Shaping a nanobody against a FeoA-like domain

How does a protein cover an oily patch when charged groups lie right beside it? Burying hydrocarbon is favorable, but a charge stripped of water needs a new partner. Our target, a ferrous iron transporter FeoA-like domain-containing protein from Planctomycetota, poses this problem by mixing phenylalanine, valine and methionine with acidic and basic side chains.

The target sequence: MQQFVPLEFLRAGEEGRVHQIDGEHDLVVRLEEMGLRQGVDVRMIRPGSPCIVAFDNHRLSVRTDENAVVMVSVNGAKAD

The starting nanobody: QVQLVESGGGMVQPGGSLRLSCAASGFTFSDAYMSWVRRAPGKGPEWVSTISRRKGIPDYADSVKGRFTISRDNAKNTLYLQMNSLKPEDTALYYCAKITREGGPILQYWGQGTQVTVSS

In silico complex, binder last:
Amino acid sequence: MQQFVPLEFLRAGEEGRVHQIDGEHDLVVRLEEMGLRQGVDVRMIRPGSPCIVAFDNHRLSVRTDENAVVMVSVNGAKAD
Amino acid sequence: QVQLVESGGGMVQPGGSLRLSCAASGFTFSDAYMSWVRRAPGKGPEWVSTISRRKGIPDYADSVKGRFTISRDNAKNTLYLQMNSLKPEDTALYYCAKITREGGPILQYWGQGTQVTVSS
Repeated sequence: MQQFVPLEFLRAGEEGRVHQIDGEHDLVVRLEEMGLRQGVDVRMIRPGSPCIVAFDNHRLSVRTDENAVVMVSVNGAKAD
Repeated sequence: QVQLVESGGGMVQPGGSLRLSCAASGFTFSDAYMSWVRRAPGKGPEWVSTISRRKGIPDYADSVKGRFTISRDNAKNTLYLQMNSLKPEDTALYYCAKITREGGPILQYWGQGTQVTVSS
């Protein structure tokens, strides 16, 4: 089953594909301008809030508290 | 202990509407990511929608986007799913789910489900 989970639930090294970014307008726009948008594959580098994720040749600090959420899809069970 | 009780299912004609409710207890509801998952006859579970903690930022599967609305009432510890423009393919057992990760795998706690049947 494909699971859709918050980005913050990923552990270091786990991967997901951005499904949706939503929240406060300015925060969402900033994340999308930096290249974090629907369909982008990401890898968790440092979990937490803020977390550090990698995609393409970029690393980005992402705060996913009550003001913004990044939902990602993960394929199958990635049991740790 | 986590308890989730779904209600509001029933039979409805195509194009109709239903509102599902989920009563939650045994955890701090406002701090939890909550989801709806459905299981159609002969199929495995399908994610429908998730709402973030507190104020609630919603996310939807493409198949229901624009027709379904997830919401939460933190004062009543209740999750809702408003389903409009229902189609026969929406027929399924609908589960309320709590998504969490406490140190191991990502876990989902499910209720027993409420049946939605869309049929002429």

All structures and outcomes here are computed, not measured. Numbering runs sequentially along each chain, without an antibody scheme. Every change is made in the binder, and each variant is built on and compared with the reference, the best design so far.

Q: Threonine in place of Arg53, and proline in place of Gly103: keep or toss?

A: Toss; predicted binding worsens. Arg53, in the binding loop CDR2, forms a salt bridge with target Glu8, while Gly103 in CDR3 grazes target Arg11. The variant has no reliable pose, and either lost charge or a stiffer loop could be responsible.

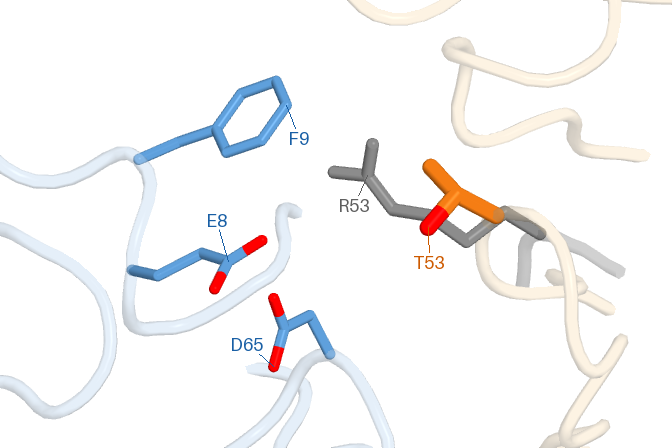
Threonine (orange, new) in place of Arg53 (gray, old), with target Glu8 and Phe9 (blue). Here and below, any dashes link polar atoms that lie close in one sampled model; a bond that most other predictions lack is treated as absent in the text.

Q: Asparagine in place of Tyr33 leaves binding about equal. True or false?

A: False; it is predicted to bind worse. Tyr33 in CDR1 rests against target Pro6, Glu8, Phe9 and Val69 and hydrogen-bonds to that glutamate. Asparagine probably cannot cover as much surface, though its placement is uncertain.

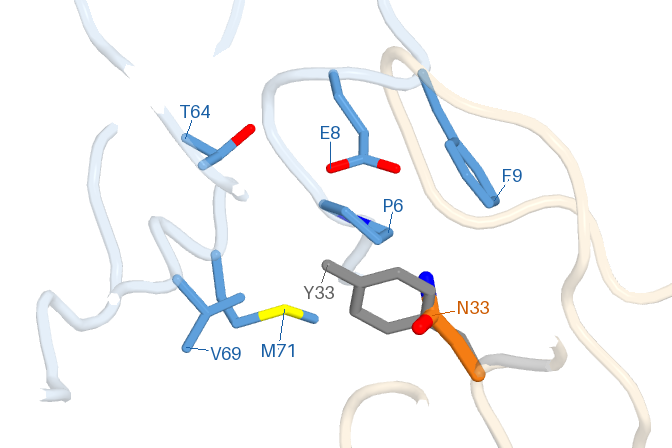
Asparagine in place of Tyr33, overlaid on the earlier pose, with target Pro6, Glu8 and Phe9.

Q: Would a variant with tyrosine in place of Arg101 beat the reference?

A: Probably not; it is expected to fall short. Arg101 in CDR3 contacts target Phe9 and Arg11, hydrogen-bonds to the former's backbone and pairs with target Glu14. Tyrosine lacks the charge for that pairing, but no dependable pose shows what it does instead.

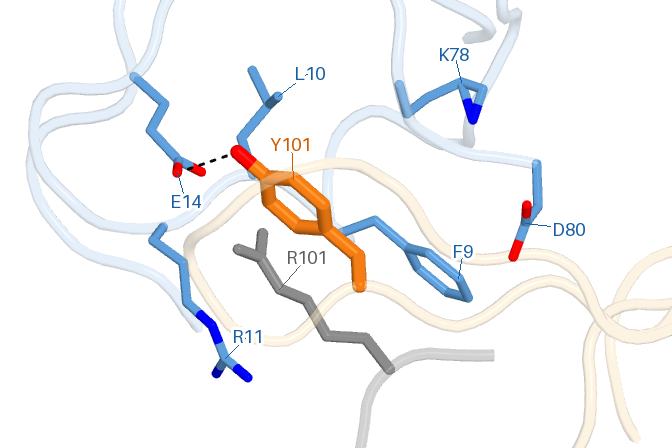
Tyrosine in place of Arg101, with target Phe9, Arg11 and Glu14.

Q: Asparagine in place of Arg53, and valine in place of Thr100: keep or toss?

A: Toss; modelled binding weakens. Thr100 in CDR3 only brushes target Phe9. Again the charge facing target Glu8 is removed, a plausible cause, although paired changes and an unresolved pose leave that open.

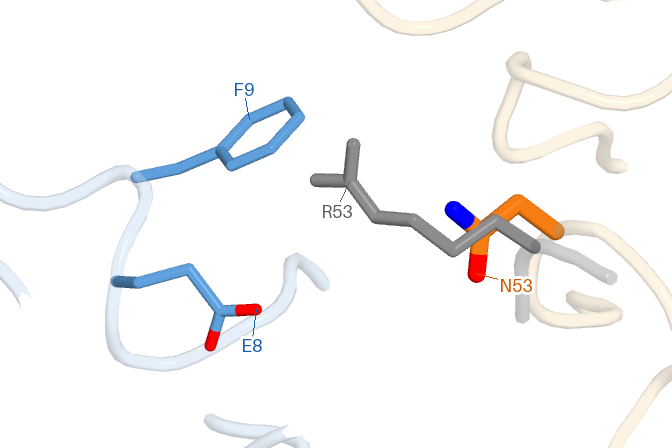
Asparagine in place of Arg53, with target Glu8 and Phe9.

Q: Phenylalanine in place of Pro58, with leucine in place of Arg101, makes little difference. True or false?

A: False; predicted binding is far worse. The backbone of Pro58 in CDR2 hydrogen-bonds to target Gln20, and leucine cannot reproduce the salt bridge of Arg101. With no trustworthy pose, we cannot divide the blame.

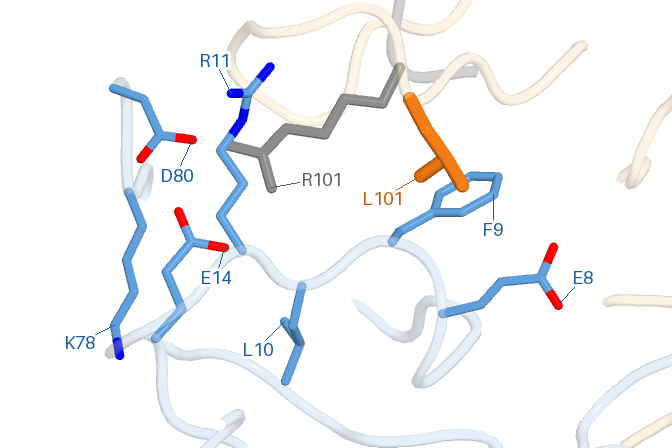
Leucine in place of Arg101, overlaid on the earlier pose, with target Phe9 and Glu14.

Q: Would lysine in place of Tyr33, with phenylalanine in place of Gly104, beat the reference?

A: Probably not; computed binding is weaker. Lysine could in principle pair with target Glu8, but gives up the ring against target Pro6 and Phe9. Gly104 in CDR3 scarcely reaches target Arg11. Neither replacement can be placed with confidence.

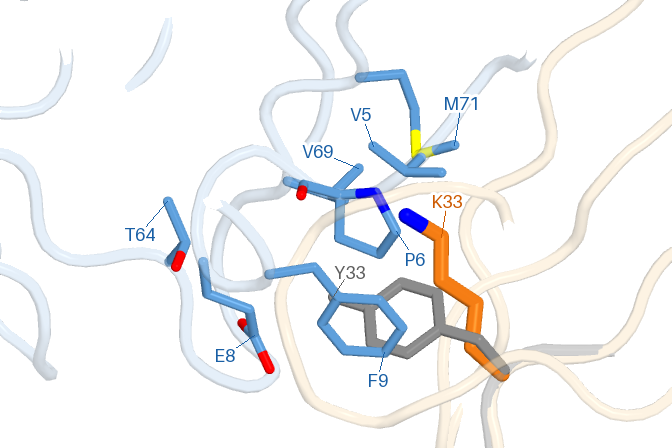
Lysine in place of Tyr33, overlaid on the earlier pose, with target Pro6, Glu8 and Phe9.

Q: Methionine in place of Asp59: keep or toss?

A: Keep; predicted binding improves, and this becomes the reference. Asp59 in CDR2 hydrogen-bonds to target His19 and touches target Gln20 and Met71. Methionine drops that bond but adds target Ile21, Asp22 and Val69. A flexible, neutral chain plausibly suits this partly oily, partly acidic surface better than a carboxylate. Meanwhile binder Tyr60 takes over from Pro58 in bonding to target Gln20, and binder Arg54 loses its salt bridge to target Glu66.

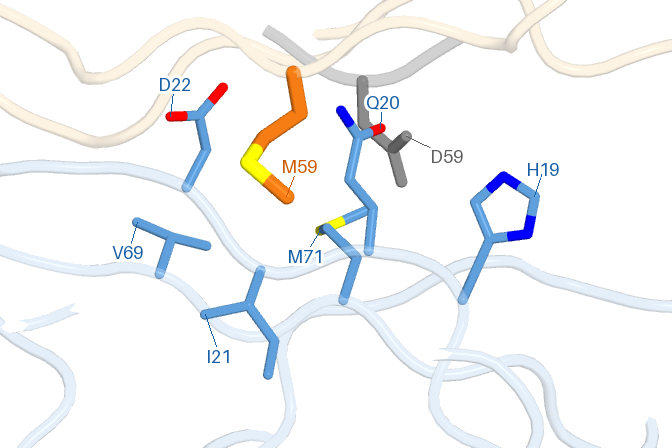
Methionine in place of Asp59, with target Gln20, Asp22, Val69 and Met71.

Q: Methionine in place of Tyr33 binds about as well as the reference. True or false?

A: False; it is expected to bind worse. No firm pose emerges, but hydrophobicity alone seems a poor substitute for tyrosine's ring against target Pro6 and Phe9 and its bond to target Glu8.

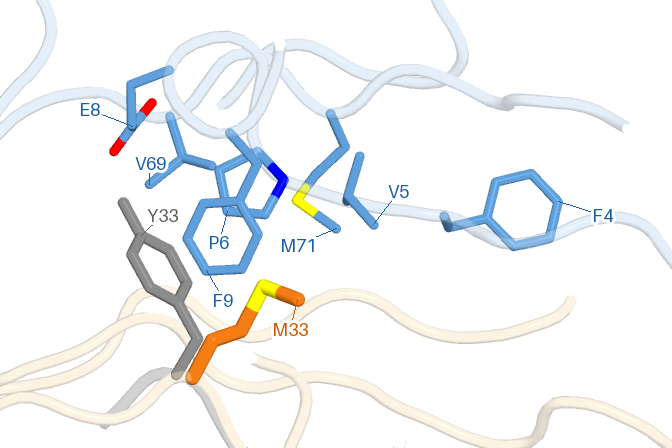
Methionine in place of Tyr33, with target Pro6, Glu8 and Phe9.

Q: Would phenylalanine in place of Ile106 outdo the reference?

A: Probably not; they are predicted to be about even, so isoleucine stays. This CDR3 position keeps target Val5 and exchanges target Phe9 for Val74, one oily neighbor for another. Binder Tyr33 and Tyr60 lose hydrogen bonds without evident net cost.

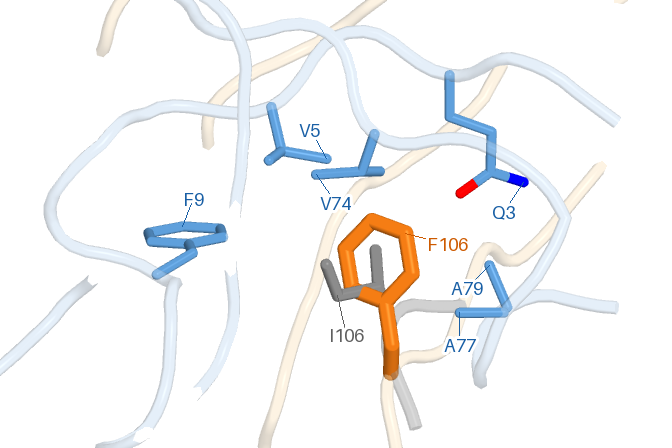
Phenylalanine in place of Ile106, with target Val5, Phe9 and Val74.

Q: Leucine in place of Arg101, by itself: keep or toss?

A: Toss; computed binding worsens. Leucine still lies against target Phe9 but loses the backbone hydrogen bond and the salt bridge to target Glu14. Arginine's polar contacts apparently outweigh any repulsion from target Arg11.

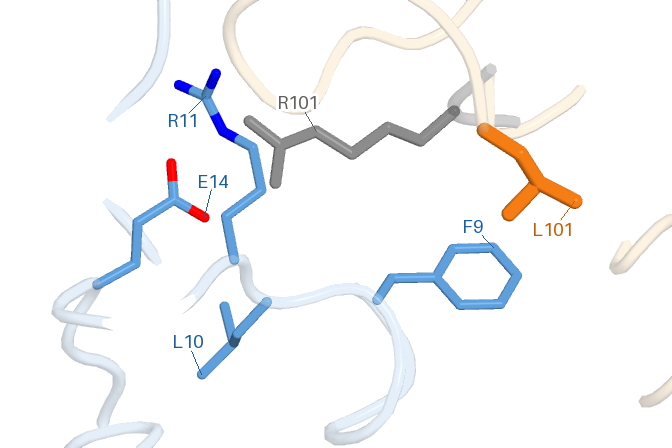
Leucine in place of Arg101, with target Phe9, Arg11 and Glu14.

Q: Serine in place of Ile57, with tryptophan in place of Gly103, matches the reference. True or false?

A: False; modelled binding is poorer. Ile57 in CDR2 spans target Asp22, Gly23 and Asn67 through Val69, whereas serine offers only a hydrogen bond to that aspartate. The tryptophan finds no lasting partner. Lost packing may be the cause, though neither change is tested alone.

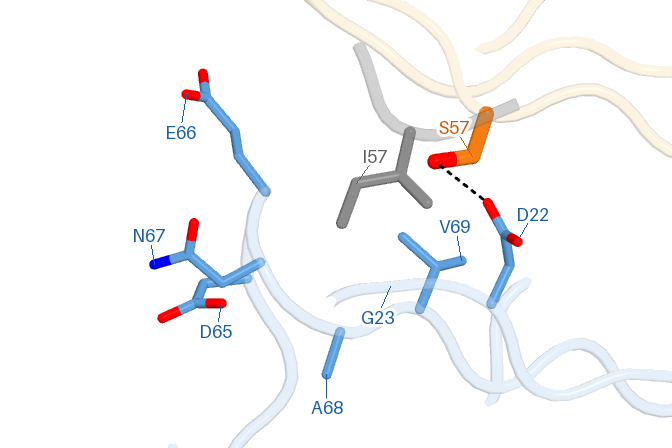
Serine in place of Ile57, with target Asp22, Ala68 and Val69.

Q: Would tryptophan in place of Arg101, with glutamate in place of Ile106, come out ahead?

A: Probably not; it is predicted to trail. Tryptophan meets target Val5 and Phe9 without arginine's polar bonds. Glutamate abandons isoleucine's hold on those same residues, perhaps because its charge prefers water.

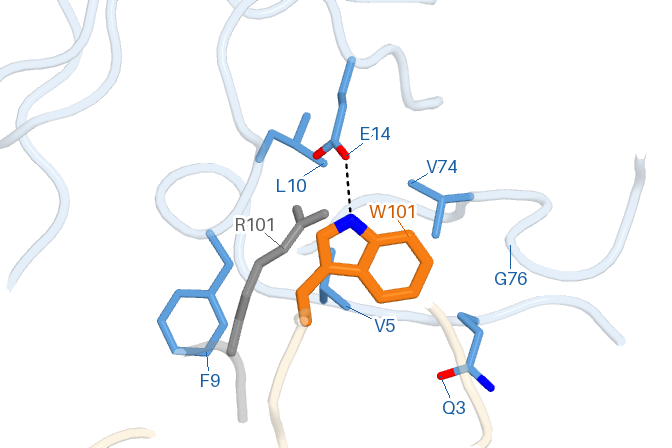
Tryptophan in place of Arg101, with target Val5, Phe9 and Glu14.

Q: Tryptophan in place of Met59: keep or toss?

A: Toss; predicted binding declines. The ring retains target Gln20, Val69 and Met71 but loses target Ile21 and Asp22, and binder Thr50 and Tyr60 also lose contacts. Its rigid bulk may fit less well.

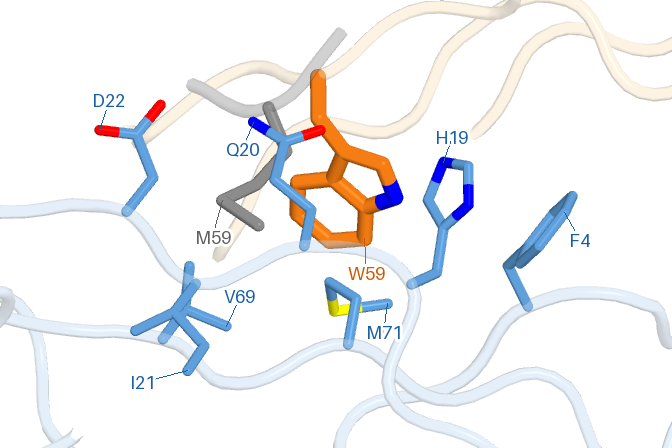
Tryptophan in place of Met59, with target Gln20, Val69 and Met71.

Q: Histidine in place of Met59, with tryptophan in place of Gly104, leaves binding about equal. True or false?

A: False; predicted binding is far better, and both changes enter the reference. His59 hydrogen-bonds to the side chain of target Asp22 and the backbones of target Asp22 and Glu66, while nestling against target Ala68 and Val69. Trp104 merely skims target Arg11. The pose shifts: binder Ser52 now bonds to target Glu66, binder Trp47 reaches target Gln20, and binder Tyr33 leaves target Glu8. A compact ring that both packs and hydrogen-bonds is an attractive explanation, but the credit belongs to the pair.

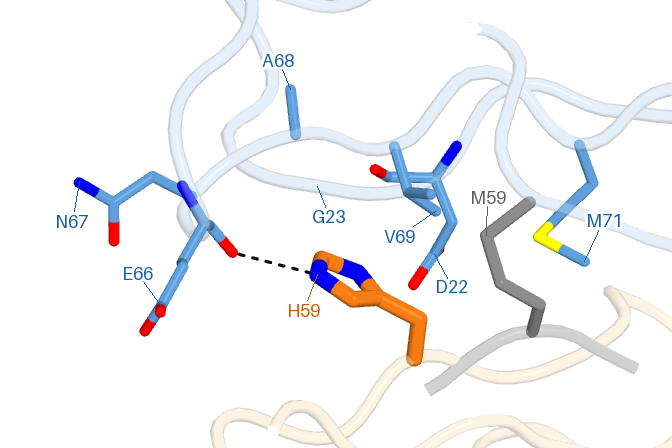
Histidine in place of Met59, with target Asp22, Glu66, Ala68 and Val69.

Q: Would phenylalanine in place of Ser52, with arginine in place of His59, beat this reference?

A: Probably not; it is expected to fall far short. Phenylalanine in CDR2 touches target Asp65, Glu66 and Val69 but forfeits serine's hydrogen bond. Arginine bonds to the backbone of target Glu66 and Asn67, yet makes no salt bridge with target Asp22. Neighboring opposite charges do not necessarily pair.

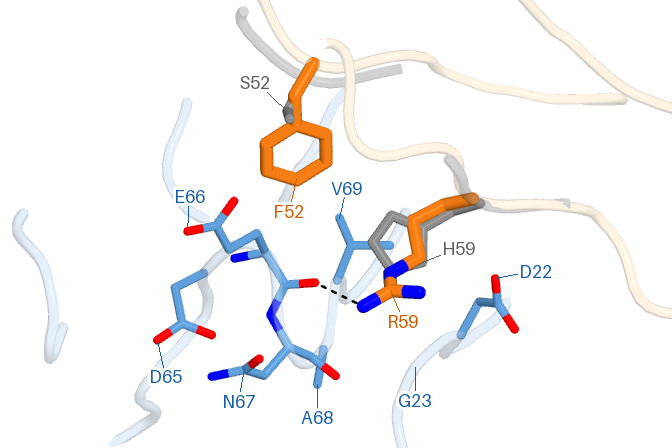
Arginine in place of His59 and phenylalanine in place of Ser52, with target Asp22, Glu66 and Val69.

Q: Histidine in place of Ile57 ties with the reference. True or false?

A: False; computed binding is worse. Histidine keeps contact with target Glu66 and adds a bond to its backbone, but binder Ser52 loses its grip on that residue, apparently an unfavorable trade.

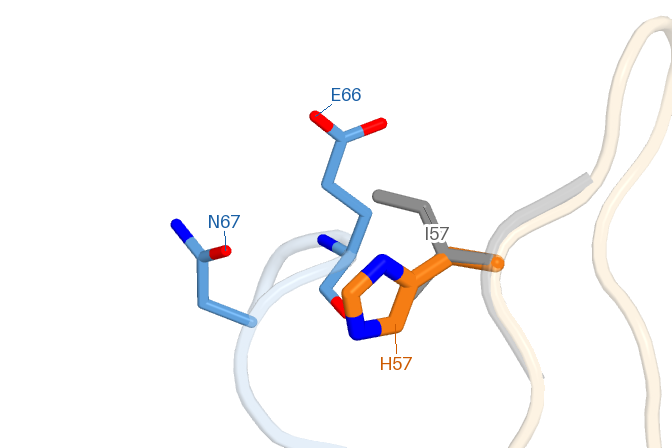
Histidine in place of Ile57, with target Glu66 and Asn67.

Q: Phenylalanine in place of Tyr33: keep or toss?

A: Toss; modelled binding weakens. Both rings sit against target Pro6 and Phe9, and the hydroxyl has no target partner in this reference, so local contacts do not explain the result. Farther away, binder Leu107 leaves target Val5 and Val74, while binder Ile106 picks up the former.

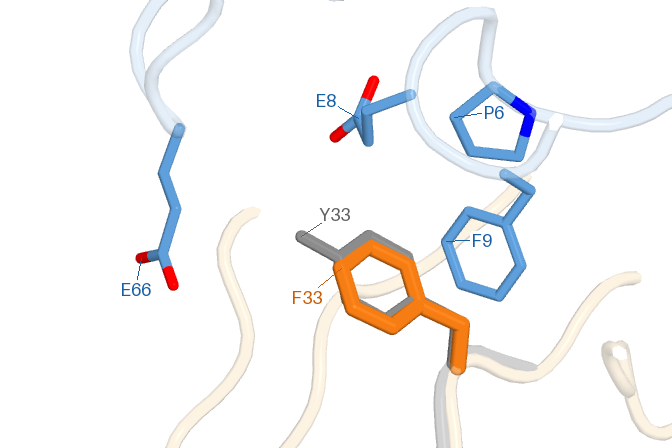
Phenylalanine in place of Tyr33, with target Pro6 and Phe9.

Q: Arginine in place of His59, with methionine in place of Pro105, binds about equally. True or false?

A: False; predicted binding is far worse. Position 105 in CDR3 touches target Ala77 either way. Arginine lies on target Val69 and Met71 without histidine's hydrogen bonds, and in the shifted pose binder Ser52 releases target Glu66. These losses plausibly outweigh new CDR3 contacts, although arginine is never tested alone.

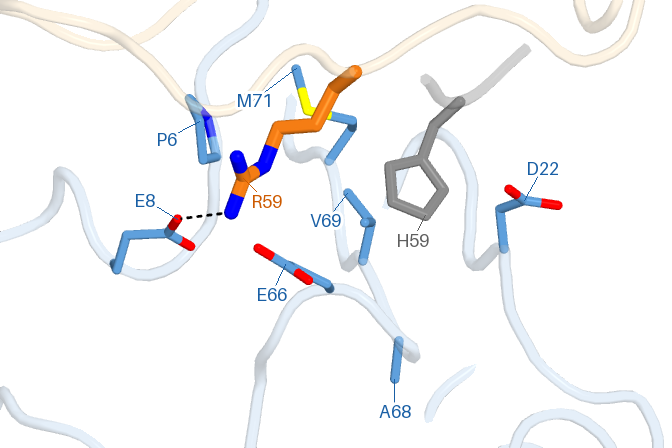
Arginine in place of His59, with target Asp22, Val69 and Met71.

Q: Would leucine in place of Arg101, with tyrosine in place of Trp104, surpass the reference?

A: Probably not; weaker binding is predicted. In this pose Arg101 has no salt bridge to lose, and leucine preserves both the contact with target Phe9 and the backbone bond to target Arg11. Tyrosine reaches target Glu14. Binder Ile106 gains packing while Pro105 and Leu107 lose theirs, leaving no clear single cause.

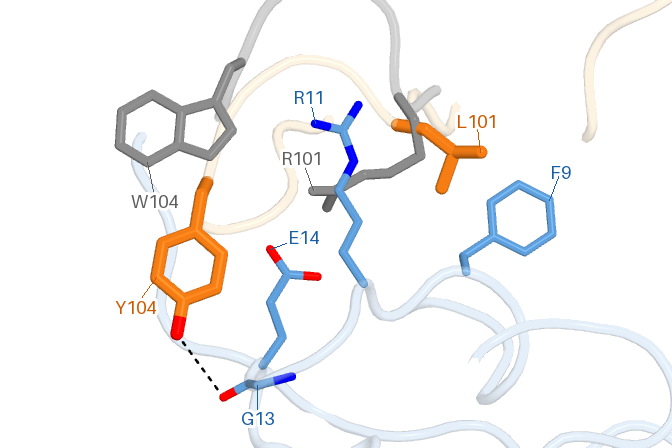
Tyrosine in place of Trp104 and leucine in place of Arg101, the old binder overlaid on the new pose, with target Phe9, Arg11 and Glu14.

The best design overall carries histidine in place of Asp59 and tryptophan in place of Gly104. It is predicted to bind far better than the start, with a confidently modelled interface.

Its sequence: QVQLVESGGGMVQPGGSLRLSCAASGFTFSDAYMSWVRRAPGKGPEWVSTISRRKGIPHYADSVKGRFTISRDNAKNTLYLQMNSLKPEDTALYYCAKITREGWPILQYWGQGTQVTVSS

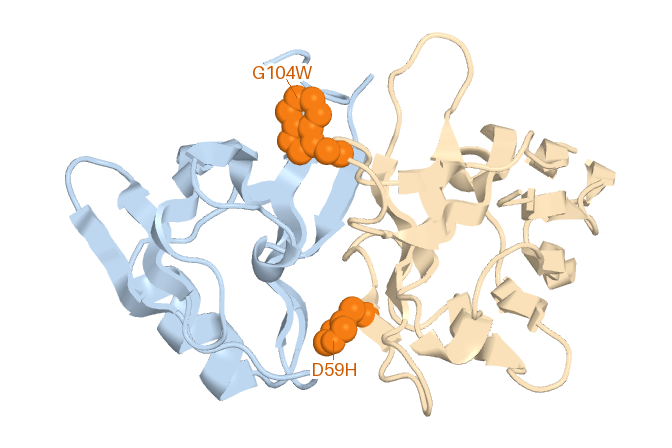
The final complex, with the target pale blue, the binder pale orange, and binder His59 and Trp104 as orange spheres.

So what does this target want? Around its Asp22 and Glu66, the predictions favor compact hydrogen-bonding side chains: binder Ser52 and His59, the latter accompanied by Trp104, whose role remains unexplained. Binder Ile57 adds packing, while framework Trp47, Tyr60, Asp62 and Lys65 engage the target strand bearing Gln20 and Asp22. Over target Val5, Pro6, Phe9 and Val74, they favor aromatic and aliphatic cover from binder Tyr33, Ile99 and Leu107, with Arg101 alongside.

The predictions argue against replacing binder Tyr33, Ile57 or Arg101, and against tryptophan at position 59. More tentatively, since the evidence comes from paired changes, they discourage arginine at 59, bulk at 52, an acid at 106 and the loss of Arg53.